The target is an RNA polymerase sigma-70 region 4 domain-containing protein from Selenomonas.

Target sequence: MTAKEYLRHIRDAESDLRSAEADYQRARDDVMNLKAIEYDKDKVSNSHIGDLSDAIAALEKYAERVNAKWDELIAMREEAKERIGEIADGRYREVLMRRYIWGESWEYIAVGMGYSFRQVTRLHGGALRAIAEKMS

Starting nanobody, numbered sequentially: QVQLQESGGGLVQPGGSLRLSCTASESIDNIVFMGWYRQISGKERELVARINIDFDIADYSDSVKGRFTITRDNTKNTVYLQMNSLKRGDTAVYYCNAYEYSNGEYQNIWGQGTQVTVSS

The predicted pose of the binder on its target:
């Protein structure tokens, strides 16, 4: 696994977490909508009862996934922080922390470090080589 | 960064109950998880219960499921741990914990710890 692939997995884990949160929110909305329909009817149909039961089961599963995805992201971030901390060059450490741990955009990193975008790109390439040496 | 104040520990007989509280010094808007860990003598600190603040999703360790309940006061910066059917094995120092985004990074913030002792 290359250094770039390793660090991309952290960003993928953040994306996976956001997807799990969105799934949970949609499942919660489904339960609330089905309950609202129940208040508007004189009788509750068998298909409505089954739909609500299915929605509640989905909500429970998505709830478990949200916290599980947080634990995955936390573990990956902590491992990456340890590897980054082993790099001797402070600018390499900073660009990797900003991009992959703090989730900053390249534009925000360039402004914050006082570099052009091209300078940040070159620094990032050097930083990737440095962390690759720590991944054996 | 928040500071955490715990209360509610003490001495109780097996089968008894205790309620812990933990109050954050300021807004919990940047807190992801808030809850309790415990340290049983001679062991590493372990999760007991936590709540995901944004979604109110609670997690429990297997050893306390069905006996402990974590809740929060929606109008306050406080979480509660109701501990029922206490066993001698629950004797530990209980630490409130918050996982918070502060100063550009995520950090674990810990309370001072409160002793819970289950003994006859």
């Amino acid at each position: 696994m290359t250094a770039k692939e390793y660090l991309r997995h952290i960003r993928d884990a953040e994306s996976d977490l956001r997807s799990a949160e969105a799934d949970y929110q949609r499942a919660r909305d489904d339960v609330m909508n089905l309950k609202a329909i129940e208040y508007d009817k004189d009788k509750v149909s068998n298909s409505h009862i089954g739909d609500l039961s299915d929605a509640i089961a989905a909500l429970e599963k998505y709830a478990e996934r949200v916290n599980a995805k947080w634990d995955e992201l936390i573990a990956m971030r902590e491992e990456a922080k340890e590897r980054i901390g082993e790099i001797a060059d402070g600018r390499y450490r900073e660009v990797l922390m900003r991009r992959y741990i703090w989730g900053e955009s390249w534009e925000y990193i360039a402004v914050g470090m006082g570099y052009s975008f091209r300078q940040v790109t070159r620094l990032h390439g050097g930083a990737l080589r440095a962390i690759a040496e720590k991944m054996s | 960064q928040v500071q955490l104040q715990e209360s509610g520990g003490g001495l109780v007989q097996p089968g008894g109950s205790l309620r812990l509280s933990c109050t954050a010094s300021e807004s919990i808007d940047n807190i992801v998880f808030m809850g309790w860990y415990r340290q049983i003598s001679g062991k590493e600190r372990e999760l007991v219960a936590r709540i995901n603040i944004d979604f109110d999703i609670a997690d429990y360790s297997d050893s306390v499921k069905g006996r402990f309940t974590i809740t929060r006061d929606n109008t306050k910066n406080t979480v509660y741990l109701q501990m029922n059917s206490l066993k001698r094995g629950d004797t530990a120092v209980y630490y409130c914990n918050a996982y918070e985004y502060s100063n550009g990074e995520y950090q674990n913030i810990w309370g001072q710890g409160t002793q819970v002792t289950v003994s006859s």

All structures and binding effects described here are computed predictions rather than measurements.

## Trial 1: A58L

The predicted outcome of A58L is no real change in binding. Neither alanine nor leucine at this CDR2 position makes steady contact with the target. The binder's neighbouring I57 and D59 lose their contacts with target N67, apparently at little cost. The starting design remains the running best.

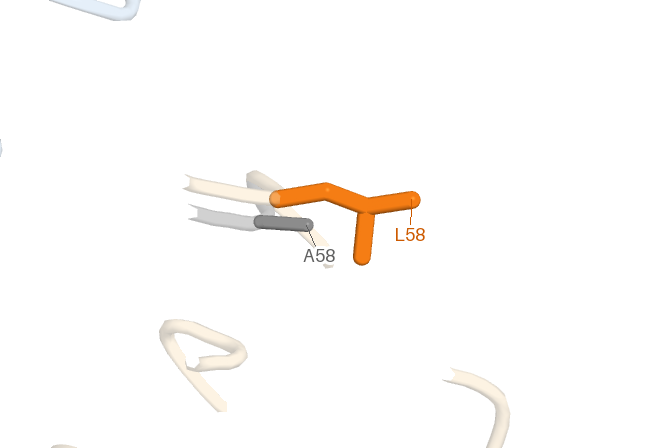
A58L, with the old side chain gray and the new one orange; target residues, otherwise blue, are too distant to appear. Each close-up shows one of several predicted models, with close polar atoms joined by dashes; the discussion ignores those that don't recur across predictions.

## Trial 2: D29E and V32I

The D29E, V32I variant is expected to bind more weakly than the running best and is set aside. In CDR1, position 29 has no steady partner before or after, and isoleucine rests on target W70 as valine does. Elsewhere, binder E105 gains contact with target W102, while binder I57 leaves target N67. These changes do not clearly explain the loss.

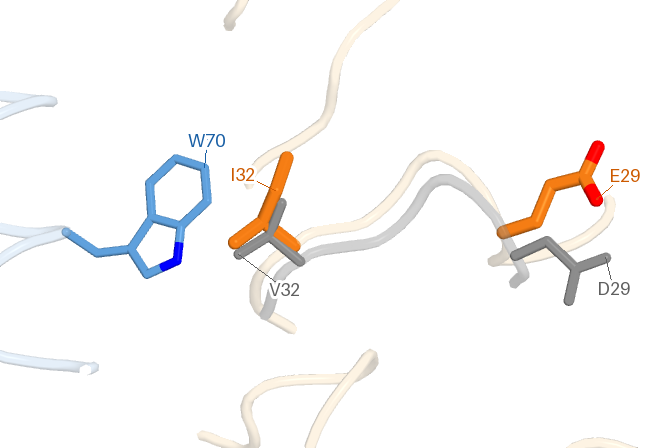
V32I and D29E, shown with target W70.

## Trial 3: M34I, E100L and E105D

The M34I, E100L, E105D variant is predicted to gain affinity, and all three substitutions are carried forward. Positions 34 and 100 make no steady target contact in either form. In CDR3, E105 only grazes target K81 and W102, whereas the shorter aspartate forms salt bridges with target R77 and K81 and lies against W102. Binder I57 and D59 lose their contacts with target N67. Better charge pairing is a plausible source of the gain, though no substitution is tested alone.

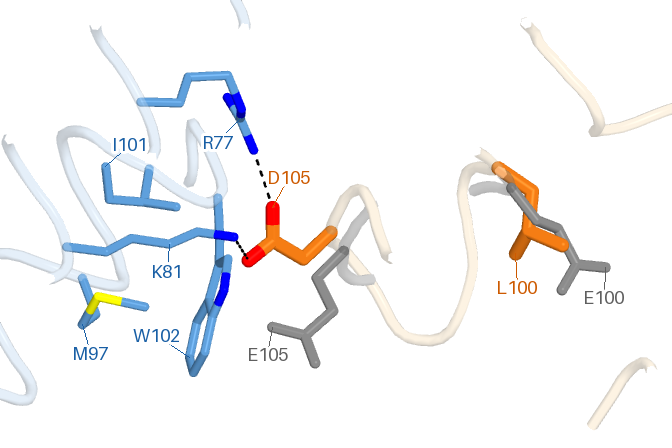
E105D and E100L, with target R77, K81 and W102.

## Trial 4: Y99F

Should Y99F be adopted, the target is predicted to be held about equally tightly, so tyrosine stays. Both rings sit against target W70 and I74, suggesting that the hydroxyl adds little in this design. The hydrogen bond from binder N52 to target N67 disappears without evident penalty.

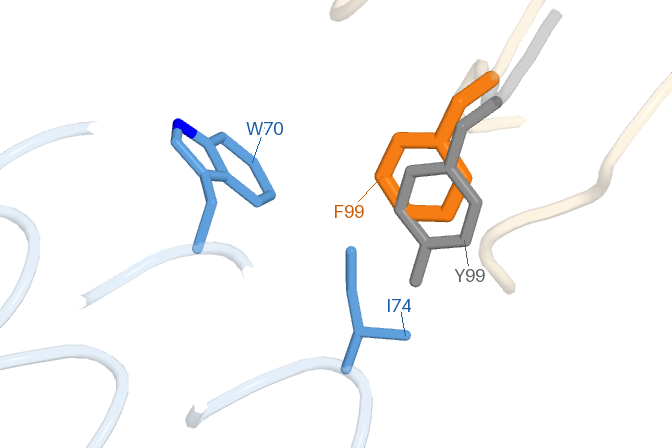
Y99F beside target W70 and I74.

## Trial 5: G104T and D105K

The computed outcome of G104T with D105K is a large loss of binding, and the pair is dropped. The variant cannot be placed reliably on the target. In the running best, G104 brushes target W102 and D105 pairs with target R77 and K81. Lysine would replace that attraction with repulsion, a likely cause, although threonine may contribute.

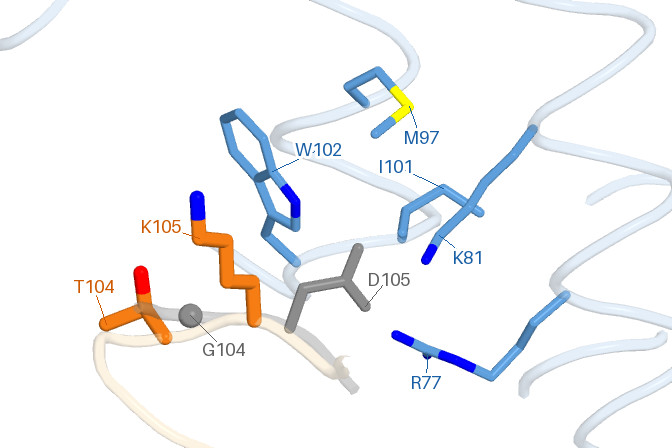
D105K and G104T laid onto the earlier pose, near target R77, K81 and W102.

## Trial 6: G104Y and D105K

The G104Y, D105K variant is expected to show far weaker binding than the running best, which stands. Again no dependable complex emerges. The shared lysine points toward a charge conflict with target R77 and K81, but both variants also put a larger residue beside target W102, so the effects cannot be separated.

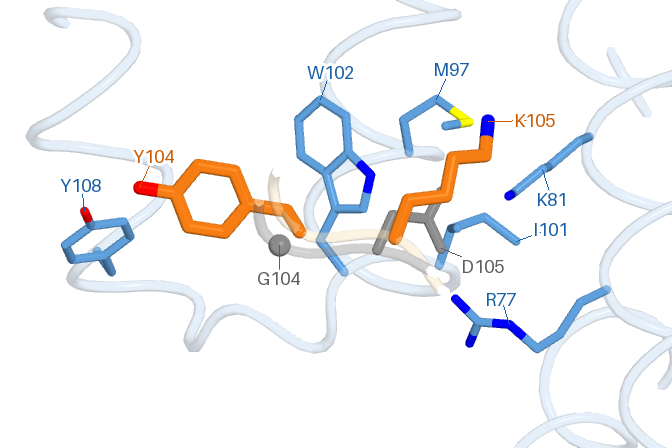
D105K and G104Y superimposed on the earlier pose, with target R77, K81 and W102.

## Trial 7: V32Y and F55L

The V32Y, F55L variant is predicted to gain affinity and becomes the running best. Tyrosine keeps valine's contact with target W70 and offers the indole a broader surface. In CDR2, F55 lies against target E21 and Y24, while leucine meets Y24 and V66, arguably a better hydrophobic match. Either substitution could supply the gain.

Contacts also shift elsewhere. Binder Y99 and Y106 gain hydrogen bonds to target R77, and binder G104 gains a backbone hydrogen bond to target W102. In exchange, the binder gives up the D105 salt bridge to target R77, the I57 contact with target Y24 and the Y106 contact with target W70.

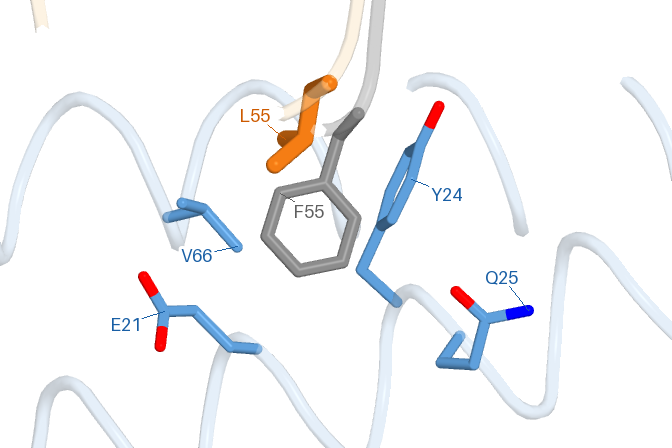
F55L among target E21, Y24, Q25 and V66.

## Trial 8: N108E

Should N108E be adopted, the modelled hold on the target becomes far weaker, so asparagine stays. This CDR3 residue lightly touches target I74 and E78, whereas glutamate finds no steady partner. The CDR3 hydrogen bonds gained in trial 7 vanish, while binder D105 returns to target R77 and binder Y106 to target W70. Repulsion from target E78 may be unsettling the loop.

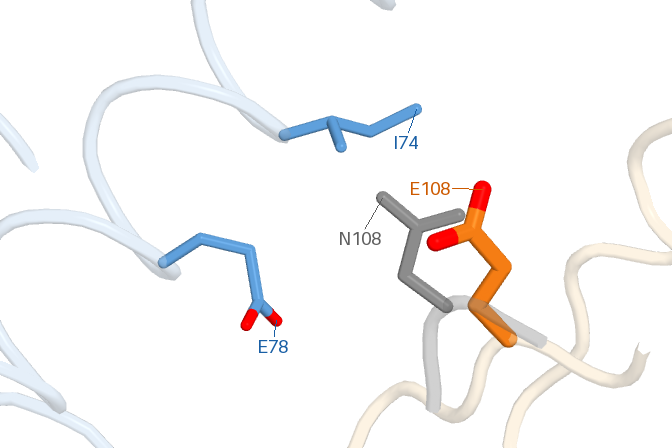
N108E near target I74 and E78.

## Trial 9: N52D, I57F and G104T

The predicted outcome of N52D, I57F and G104T is a large loss of binding, and none is kept. In the running best, N52 hydrogen-bonds to target N67, I57 rests on target A63, and G104 makes its backbone hydrogen bond to target W102. The variant has no trustworthy bound structure to compare. Aspartate removes a hydrogen-bond donor, phenylalanine adds bulk and threonine restricts the backbone, and any of these could be responsible.

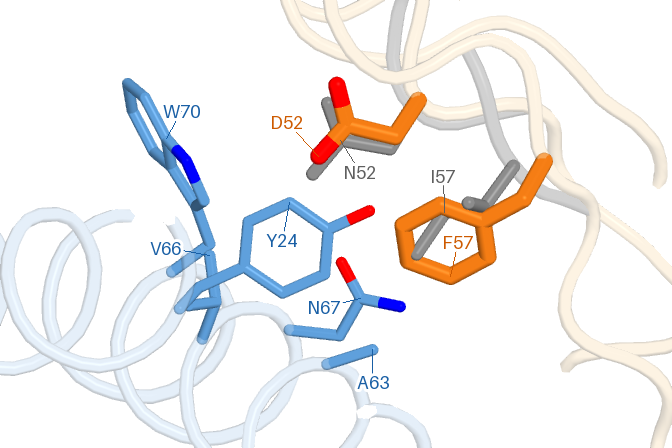
N52D and I57F laid onto the earlier pose, with target Y24, A63, V66 and N67.

## Trial 10: Y32L, Y99E and Y106E

The Y32L, Y99E, Y106E variant is expected to bind far more weakly than the running best and is discarded. Before the change, Y32 touches target W70, Y99 covers target W70 and I74, and Y106 lies along target R77 and I101. Afterwards, no convincing placement is found. Glutamate could in principle pair with target R77, but losing the rings and bringing charge onto a largely hydrophobic surface probably costs much more.

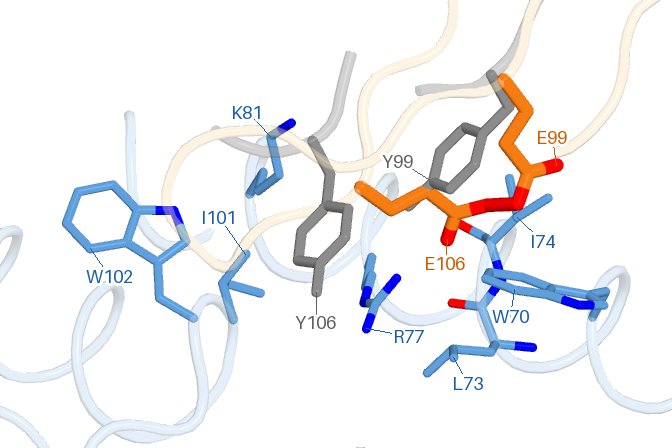
Y106E and Y99E superimposed on the earlier pose, with target W70, I74, R77 and I101.

## Trial 11: F33L

The F33L variant is predicted to gain affinity and becomes the running best. Phenylalanine at this CDR1 position touches target N67 and W70, while leucine keeps only W70. Binder N52 loses its hydrogen bond to target N67, but binder L55 adds contacts with target E21 and Q25 and a backbone hydrogen bond to target R28. The smaller side chain may let CDR2 settle closer to that helix.

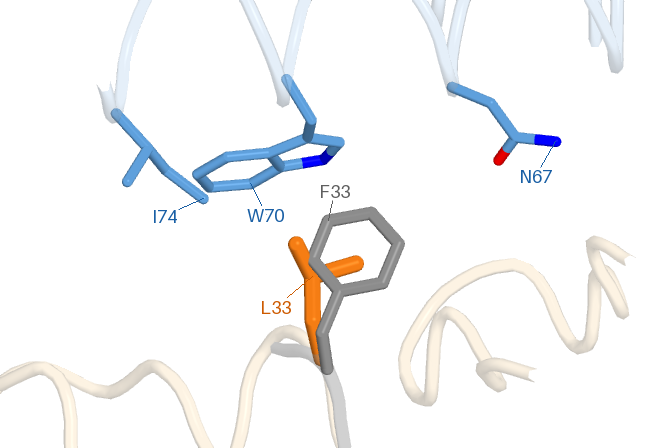
F33L with target N67, W70 and I74.

## Trial 12: Y32E

Should Y32E be adopted, the target is expected to be held more weakly, so tyrosine is retained. Glutamate still reaches target W70, and the other contacts are unchanged. A charged carboxylate is presumably a poorer partner for the indole than an aromatic ring.

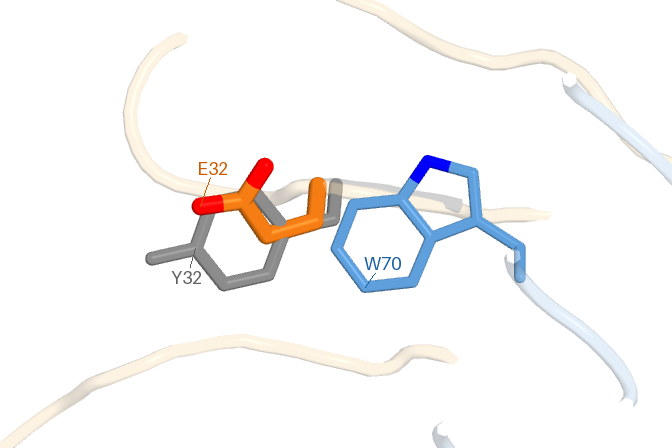
Y32E beside target W70.

## Trial 13: R50Y and Y99I

The computed outcome of R50Y with Y99I is a large loss of binding, and neither is kept. In the running best, R50 forms a salt bridge with target D71, and Y99 engages target W70, I74 and R77. The variant binds in a different pose, with Y50 on target R129 and I99 on target L128, R129 and A132. This suggests that the original site no longer suits it, through either substitution or both.

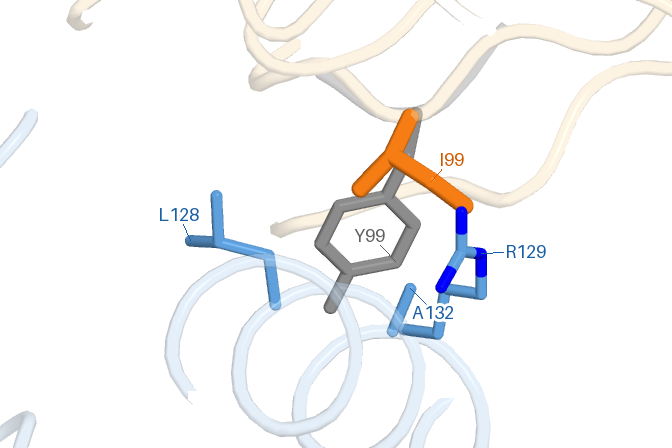
Y99I with target L128, R129 and A132, the old binder laid onto the new pose.

## Trial 14: R50Y and L55I

The R50Y, L55I variant is predicted to show far weaker binding than the running best and is dropped. It yields no reliable complex. Tyrosine cannot replace the salt bridge to target D71, and beta-branched isoleucine may fit poorly where leucine meets target E21, Y24, Q25 and V66. A second large loss casts suspicion on R50Y without isolating it.

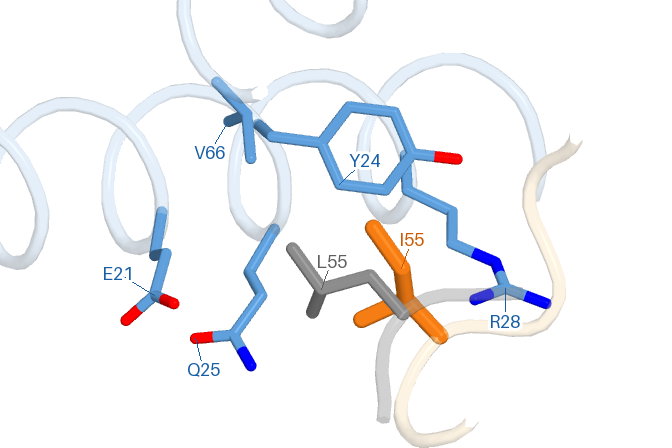
L55I laid onto the earlier pose, among target E21, Y24, Q25, R28 and V66.

## Trial 15: G104N

The G104N variant is expected to keep roughly the affinity of the running best, so glycine stays. Asparagine preserves the backbone hydrogen bond to target W102 and adds no new contact. Glycine is therefore apparently not essential here.

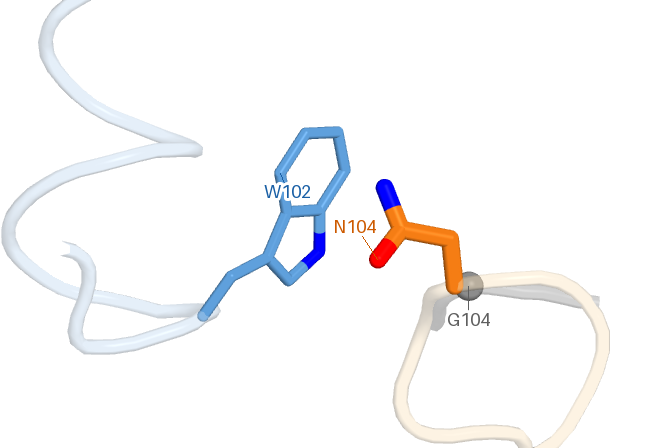
G104N beside target W102.

## The overall best and what the target favors

The overall best is the trial 11 design, combining V32Y, F33L, M34I, F55L, E100L and E105D. It is predicted to bind far better than the start, with a confidently modelled interface.

Final sequence: QVQLQESGGGLVQPGGSLRLSCTASESIDNIYLIGWYRQISGKERELVARINIDLDIADYSDSVKGRFTITRDNTKNTVYLQMNSLKRGDTAVYYCNAYLYSNGDYQNIWGQGTQVTVSS

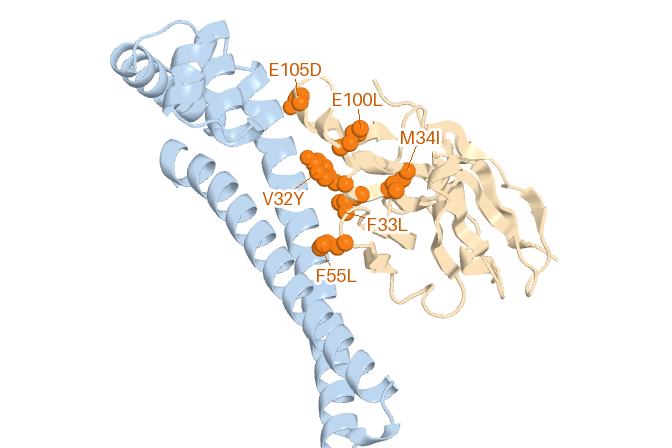
The final complex, with the target pale blue, the binder pale orange and side chains that differ from the start as orange spheres.

The predictions favor hydrophobic cover for target W70 and I74, supplied by an aromatic ring at binder position 32, leucine at 33 and a ring at 99. In CDR2, they favor aliphatic residues at 55 and 57 against target Y24 and V66, and arginine at 50 opposite target D71. In CDR3, they favor aspartate at 105 for target K81, tyrosine at 106 along target R77, I101 and W102, and glycine or asparagine at 104 for the backbone hydrogen bond to target W102. The preferences at binder positions 50, 55, 57, 105 and 106 rest on combined substitutions and are less certain. Hydrogen bonds to target N67 appear dispensable.

The predictions disfavor glutamate at binder positions 32 and 108, each tested alone. On combined evidence, they also argue against lysine at 105, tyrosine at 50, threonine at 104 and acidic replacements for the rings at 99 and 106.